# Varying a minibinder against ribosome hibernation promoting factor

The target is bacterial ribosome hibernation promoting factor.

Target sequence: MRVEIRARNIPLTETLRTYAERRVRFALDRLSDRVKEVVVRLEDANGPKGGVDQVCRVALRLEHGRELAIESSDTNLLAAIDRTLERASNAVTRAVGRAQRQDGARLRDAAWQPDEAATLT

Starting minibinder sequence: SVEEEVKRLARLGMRDGPPEGREAARWGLRLFRAIQRRLAEADKDDEKQRRLIRQLQEAFARAMREEMADRIRRARRRAAENQ

Backbone model:
Amino acid sequence: MRVEIRARNIPLTETLRTYAERRVRFALDRLSDRVKEVVVRLEDANGPKGGVDQVCRVALRLEHGRELAIESSDTNLLAAIDRTLERASNAVTRAVGRAQRQDGARLRDAAWQPDEAATLT
Amino acid sequence: SVEEEVKRLARLGMRDGPPEGREAARWGLRLFRAIQRRLAEADKDDEKQRRLIRQLQEAFARAMREEMADRIRRARRRAAENQ
Repeated sequence: MRVEIRARNIPLTETLRTYAERRVRFALDRLSDRVKEVVVRLEDANGPKGGVDQVCRVALRLEHGRELAIESSDTNLLAAIDRTLERASNAVTRAVGRAQRQDGARLRDAAWQPDEAATLT
Repeated sequence: SVEEEVKRLARLGMRDGPPEGREAARWGLRLFRAIQRRLAEADKDDEKQRRLIRQLQEAFARAMREEMADRIRRARRRAAENQ
């Protein structure tokens, strides 16, 4: 699983990079056979009206060309990262469950709930 | 304090905890030292940088607790499944 961290208008120190990469692997490591690439984009949007200006965007490339994108905003950059990664983990888990059912996995074992994540095509 | 909590978690994971938590404890000590170094070197006039370092301190303590706890829960589940 390849992980890339990018930042805009945020000082991307080695400490922040190390934290973000660690959190990506904590959230997604159990899914690393299904996730090929993770790109995390961090941005200080500097919104004119408020303090909710820290944006985390996670783009995922799964096996078989499937892509997912999740975005969260917060006043705290680290909270935006953690929330986005939690949502990304849930989205991948649901996508993998659907694919297993389509590949002849036991369909009667669970009802799959829709999630909040956008699926990129 | 964040420093006292980090030291406590590291001792727990490295000396008294199951092996599954030890790697998280080692990572925690490395990151704690890096955060302390960055705070000591931070430009006192750069409030964005200083705020980010403080946010990292808080997030780090939370992450260390979470990762150690997750490893312990996984180990307990495996032991229970073997009964």

Every structure and binding effect here is computed rather than measured, so treat each as a plausible guess.

## Step 1: Gln55

Q: Is predicted binding diminished when the binder's glutamine 55 changes to valine?

A: Yes, greatly, so the starting design remains the incumbent, our best so far. Gln55, on the binder's third helix, rests against the target's loop residue Asn76. With valine, no reliable bound arrangement emerges. A short, branched side chain may be unable to reproduce glutamine's reach and polar tip.

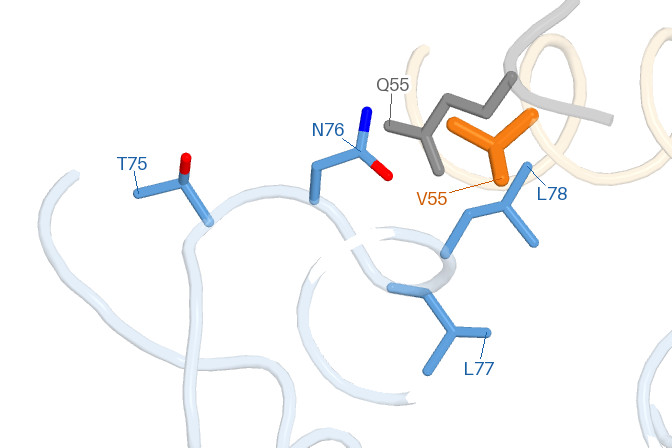
Glutamine 55 (gray) to valine (orange), with target residues including Asn76 and Leu77 in blue. These views use one predicted model apiece and draw its polar contacts as dashes; the text counts only contacts that most of the models share.

## Step 2: Arg38 and Asp70

Q: Is changing arginine 38 to glutamate and aspartate 70 to valine likely to hurt the interaction?

A: No, it is expected to help, and both replacements join the incumbent. On the second helix, Arg38 only grazes target Thr15, whereas Glu38 hydrogen bonds to target Thr13 and Thr15. On the third, Val70 keeps aspartate's contact with target Phe26, offering the ring a greasier partner. Binder Leu31 and Leu56 also gain contact with Thr15. Either replacement could account for the gain.

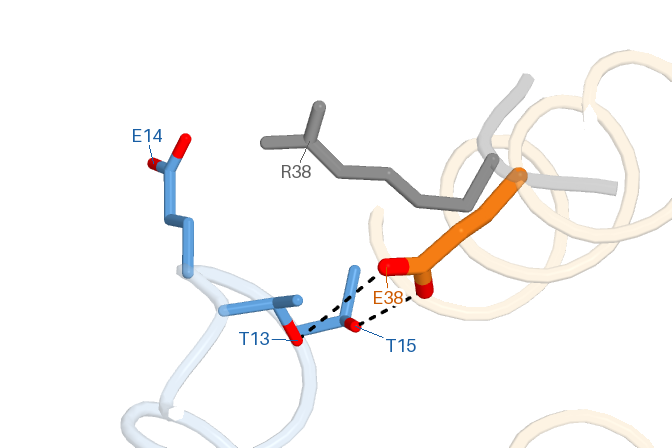
Arginine 38 to glutamate, beside target Thr13, Glu14 and Thr15.

## Step 3: Gln55 and Ala59

Q: Does changing glutamine 55 to leucine and alanine 59 to valine improve predicted binding?

A: No, it makes it far worse, and both are dropped. In the incumbent, Gln55 meets target Asn76 while Ala59, a helical turn away, nestles against target Tyr19 and Leu78. The variant cannot be placed with confidence, and this step alone cannot divide the blame.

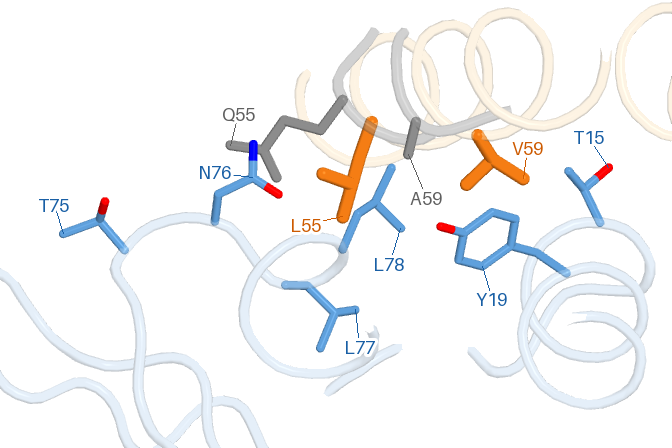
Glutamine 55 to leucine and alanine 59 to valine, near target Tyr19, Asn76 and Leu78.

## Step 4: Arg51

Q: Does the binder lose or gain predicted affinity when arginine 51 changes to leucine?

A: Neither, so the incumbent stays. Arg51, on the third helix, hydrogen bonds to the backbone of target Thr75, while leucine finds no lasting partner. That bond appears dispensable.

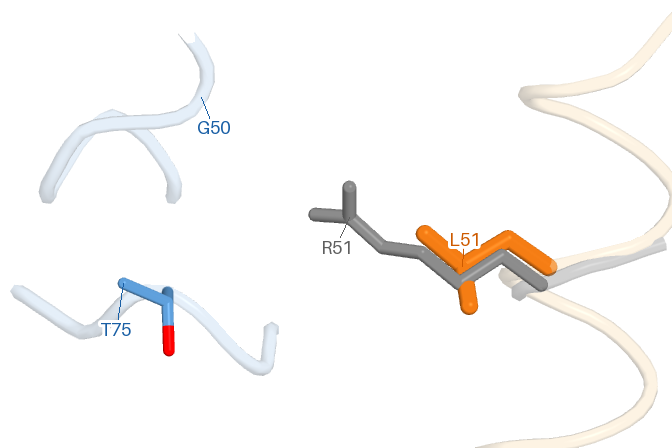
Arginine 51 to leucine, with target Gly50 and Thr75.

## Step 5: Gln55

Q: Does changing glutamine 55 to leucine alone compromise modelled binding?

A: Yes, severely, and it is rejected. The contact with target Asn76 gives way to an uncertain placement of the whole binder. Leucine is close to glutamine in size, which suggests that polarity or shape matters here.

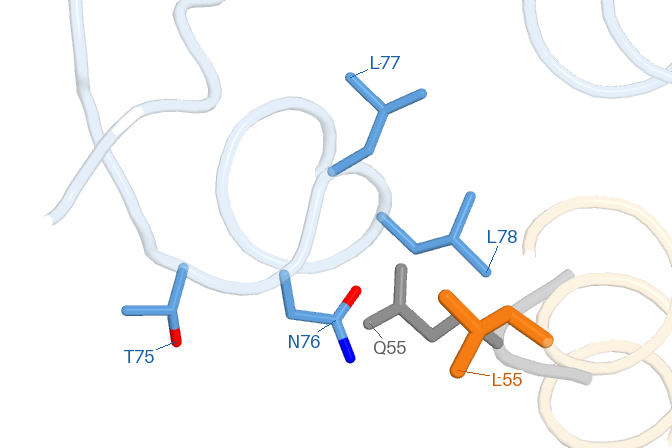
Glutamine 55 to leucine, beside target Thr75 through Leu78.

## Step 6: Gln55

Q: Is changing glutamine 55 to threonine likely to hurt the interaction?

A: Yes, it is predicted to hurt badly, so glutamine stays against target Asn76. Threonine yields no trustworthy complex despite being polar. Together, the replacements here suggest a need for glutamine's slender, amide-tipped side chain.

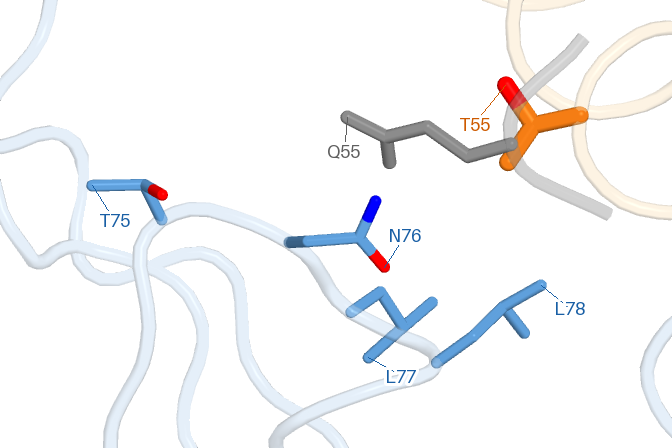
Glutamine 55 to threonine, near target Asn76 and its neighbours.

## Step 7: Ala59

Q: Does changing alanine 59 to valine alone improve computed binding?

A: No, it becomes much worse, and alanine is retained. Its methyl group fits against target Tyr19 and Leu78, whereas valine leaves the binding arrangement unresolved. There may be no room for a branch so near the backbone.

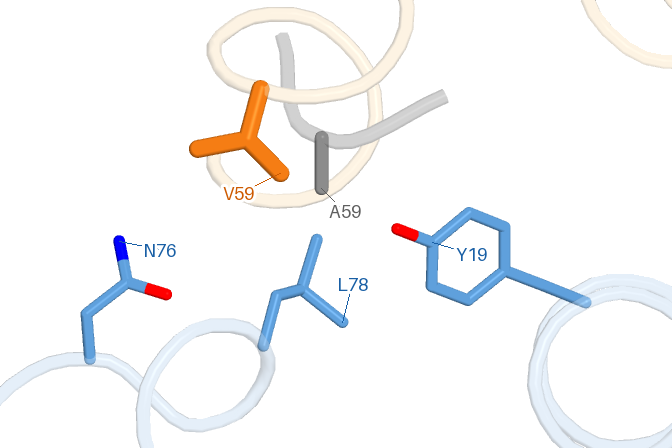
Alanine 59 to valine, with target Tyr19, Asn76 and Leu78.

## Step 8: Ala59

Q: Is predicted affinity lost or gained by changing alanine 59 to leucine?

A: A great deal is lost, and the incumbent holds. Again, no dependable fit replaces alanine's contact with target Tyr19 and Leu78. Leucine suits helices better than valine does, so excess bulk is the likelier shared problem.

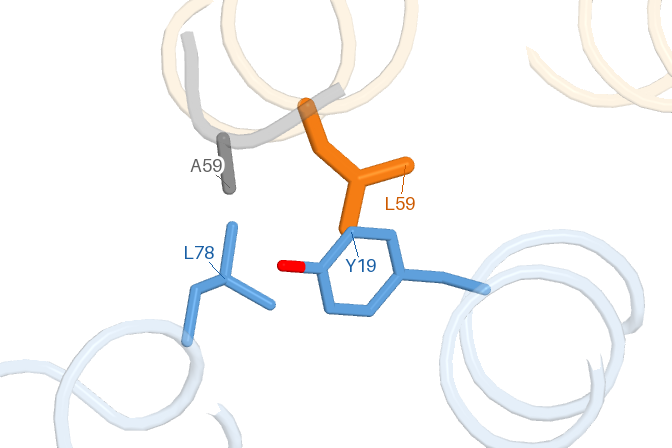
Alanine 59 to leucine, beside target Tyr19 and Leu78.

## Step 9: Arg71

Q: Does changing arginine 71 to tyrosine compromise predicted binding?

A: No, it is an improvement, and Tyr71 enters the incumbent. Arg71, on the third helix, holds a positive charge near target Arg22. Tyrosine only brushes target Arg22 and Phe26, so relief from repulsion seems a better explanation than new packing.

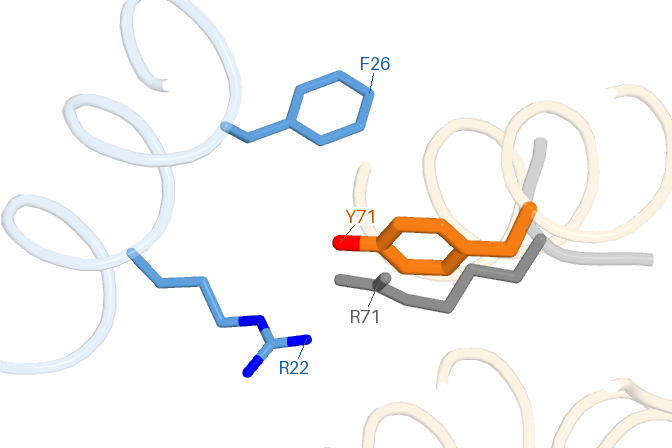
Arginine 71 to tyrosine, near target Arg22 and Phe26.

## Step 10: Glu23 and Leu56

Q: Is modelled binding diminished by changing glutamate 23 to tyrosine and leucine 56 to methionine?

A: No, it is about the same, and neither is adopted. On the second helix, Tyr23 gives up glutamate's salt bridge to target Arg22. On the third, Met56 keeps target Thr15 and Leu78 but trades Tyr19 for Leu16.

Binder Trp27 also loses target Arg22, while binder Ala24 and Phe60 pick it up, and binder Arg74 pairs with target Asp29. These gains and losses may cancel.

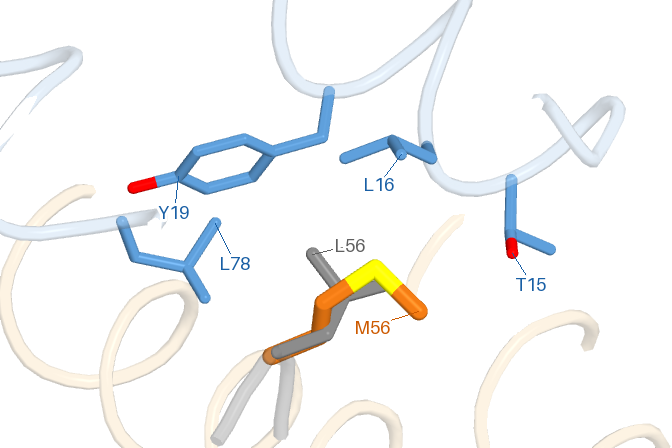
Leucine 56 to methionine, among target Thr15, Leu16, Tyr19 and Leu78.

## Step 11: Phe60

Q: Is changing phenylalanine 60 to leucine likely to hurt the interaction?

A: No, it is predicted to help greatly, giving a new incumbent. Both side chains merely skim target Tyr19 from the third helix, so local contacts do not explain the gain. Farther along, binder Tyr71 now settles against target Phe26, and binder Arg74 forms a salt bridge with target Asp29. Perhaps the smaller residue lets the helix seat better.

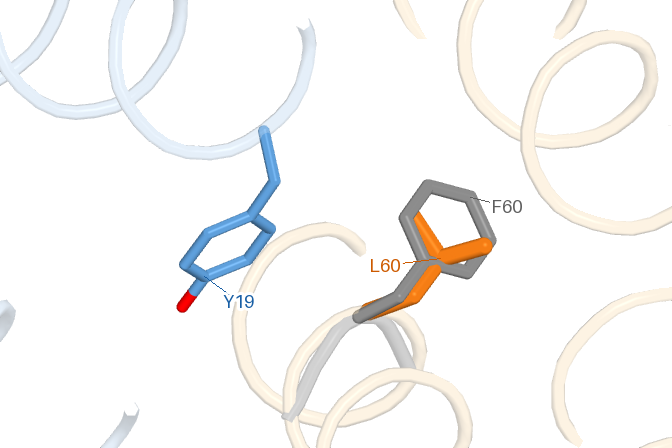
Phenylalanine 60 to leucine, beside target Tyr19.

## Step 12: Glu38 and Lys48

Q: Does changing glutamate 38 to proline and lysine 48 to valine improve predicted binding?

A: No, it makes it worse, and both are discarded. Pro38 loses the hydrogen bonds to target Thr13 and Thr15, and Val48, on the third helix, loses a salt bridge to target Asp44. Proline can also distort a helix, though this pair does not isolate its effect.

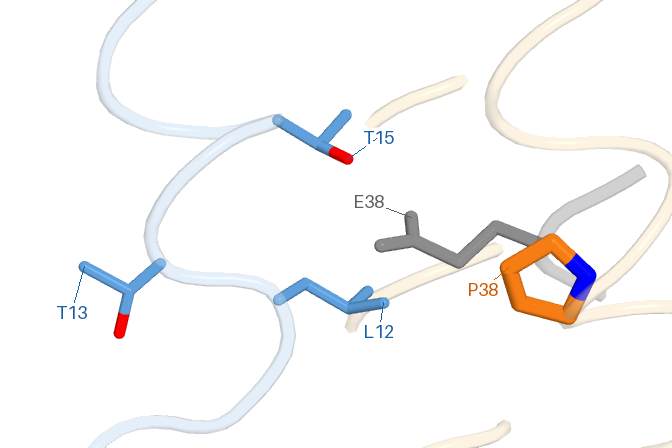
Glutamate 38 to proline, with target Leu12, Thr13 and Thr15.

## Step 13: Ala34

Q: Does computed affinity fall or rise when alanine 34 changes to glutamate?

A: It holds roughly level, leaving the incumbent in place. Either residue at this second-helix position makes only glancing contact with target Thr15, so the added charge apparently finds little to do.

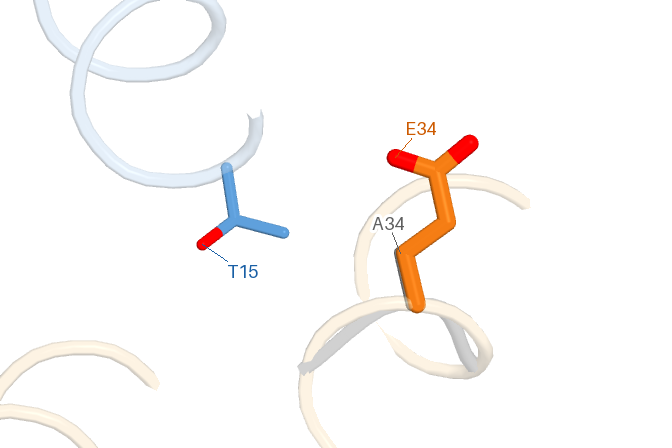
Alanine 34 to glutamate, near target Thr15.

## Step 14: Leu52 and Leu56

Q: Does changing leucine 52 to tryptophan and leucine 56 to asparagine compromise predicted binding?

A: Yes, so both third-helix leucines stay. Leu52 lies against target Leu77, while tryptophan only grazes that area. Asn56 hydrogen bonds to target Asn76 and keeps Leu78, but loses Thr15 and Tyr19.

Binder Leu60 gains target Tyr19, yet binder Leu31 and Glu38 let go of target Thr18 and Thr13, respectively. Poorer hydrophobic packing at either replaced position could be responsible.

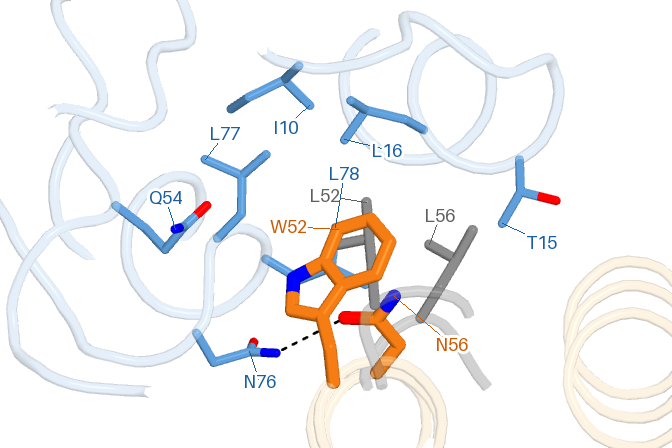
Leucine 52 to tryptophan and leucine 56 to asparagine, near target Thr15, Asn76, Leu77 and Leu78.

## Step 15: Leu56

Q: Is predicted binding diminished by changing leucine 56 to tyrosine?

A: Yes, and the incumbent stands. Tyrosine keeps target Thr15 and Leu78 but exchanges Tyr19 for Leu16. Binder Glu23 loses its salt bridge to target Arg22, and binder Glu38 loses target Thr13. The larger ring may nudge the second helix out of position.

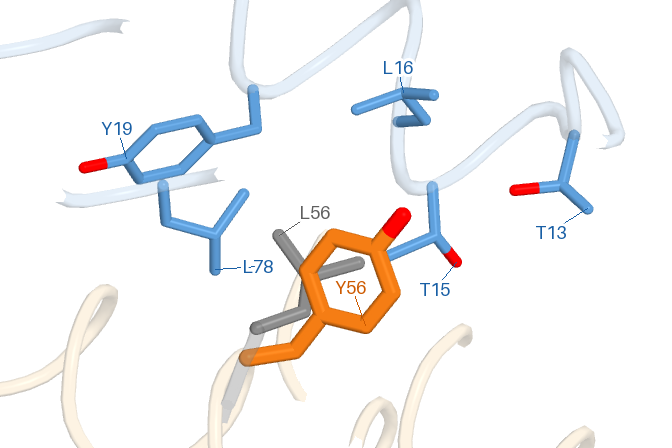
Leucine 56 to tyrosine, with target Thr13, Thr15, Leu16, Tyr19 and Leu78.

## Step 16: Leu56 and Ala63

Q: Is changing leucine 56 to tyrosine and alanine 63 to glutamate likely to hurt the interaction?

A: Yes, the predicted loss is large, and neither is kept. Tyr56 retains leucine's partners this time. On the third helix, Ala63 simply touches target Arg23, whereas Glu63 forms salt bridges with target Arg22 and Arg23 and hydrogen bonds to Tyr19, but also approaches the target's negative Asp82.

Second-helix contacts shift too, including loss of the bridge from binder Glu23 to target Arg22. Since tyrosine alone costs less, glutamate probably adds harm in this pairing, through crowding or repulsion.

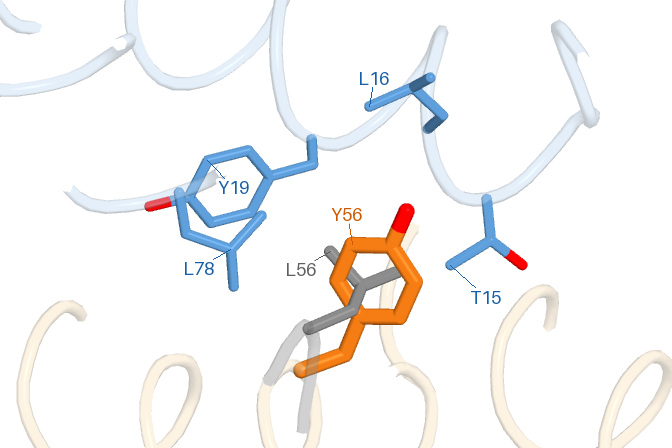
Leucine 56 to tyrosine, among target Thr15, Leu16, Tyr19 and Leu78.

## Step 17: Lys48

Q: Does changing lysine 48 to alanine improve modelled binding?

A: No, it is roughly neutral, so lysine remains. The salt bridge to target Asp44 disappears at little apparent cost, making proline the likelier culprit in step 12.

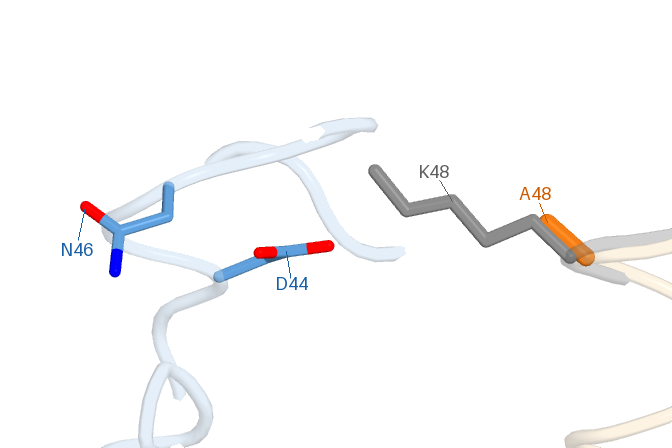
Lysine 48 to alanine, beside target Asp44 and Asn46.

## Step 18: Tyr71

Q: Does the binder lose or gain predicted affinity when tyrosine 71 changes to phenylalanine?

A: Neither, and the incumbent keeps tyrosine. Both rings lean on target Phe26, suggesting that the hydroxyl contributes little.

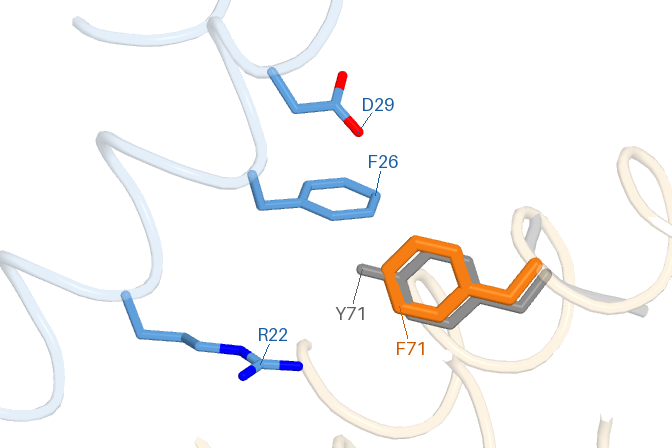
Tyrosine 71 to phenylalanine, near target Arg22, Phe26 and Asp29.

## What this target wants

The best design overall comes from step 11 and carries Glu38, Leu60, Val70 and Tyr71. It is predicted to bind far better than the start, with a confidently modelled interface.

Final sequence: SVEEEVKRLARLGMRDGPPEGREAARWGLRLFRAIQRELAEADKDDEKQRRLIRQLQEALARAMREEMAVYIRRARRRAAENQ

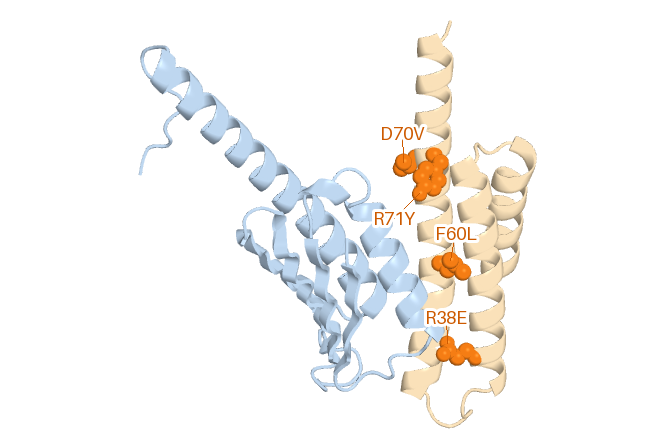
The final complex, with the target pale blue, the binder pale orange and side chains that differ from the start as orange spheres.

The predictions favor a closely fitted third helix: glutamine at 55 against target Asn76, tiny alanine at 59 against target Tyr19 and Leu78, and a medium-sized hydrophobic residue such as leucine at 56. They also prefer leucine to phenylalanine at 60, and an uncharged aromatic ring at 71 beside target Phe26.

Paired replacements give more tentative support for glutamate at 38 facing target Thr13 and Thr15, leucine at 52, alanine at 63 and valine at 70. The polar contacts of binder Lys48 and Arg51 look optional.

The predictions argue against valine, leucine or threonine at 55, extra bulk at 59, tyrosine at 56 and arginine at 71, and probably against proline at 38 and glutamate at 63.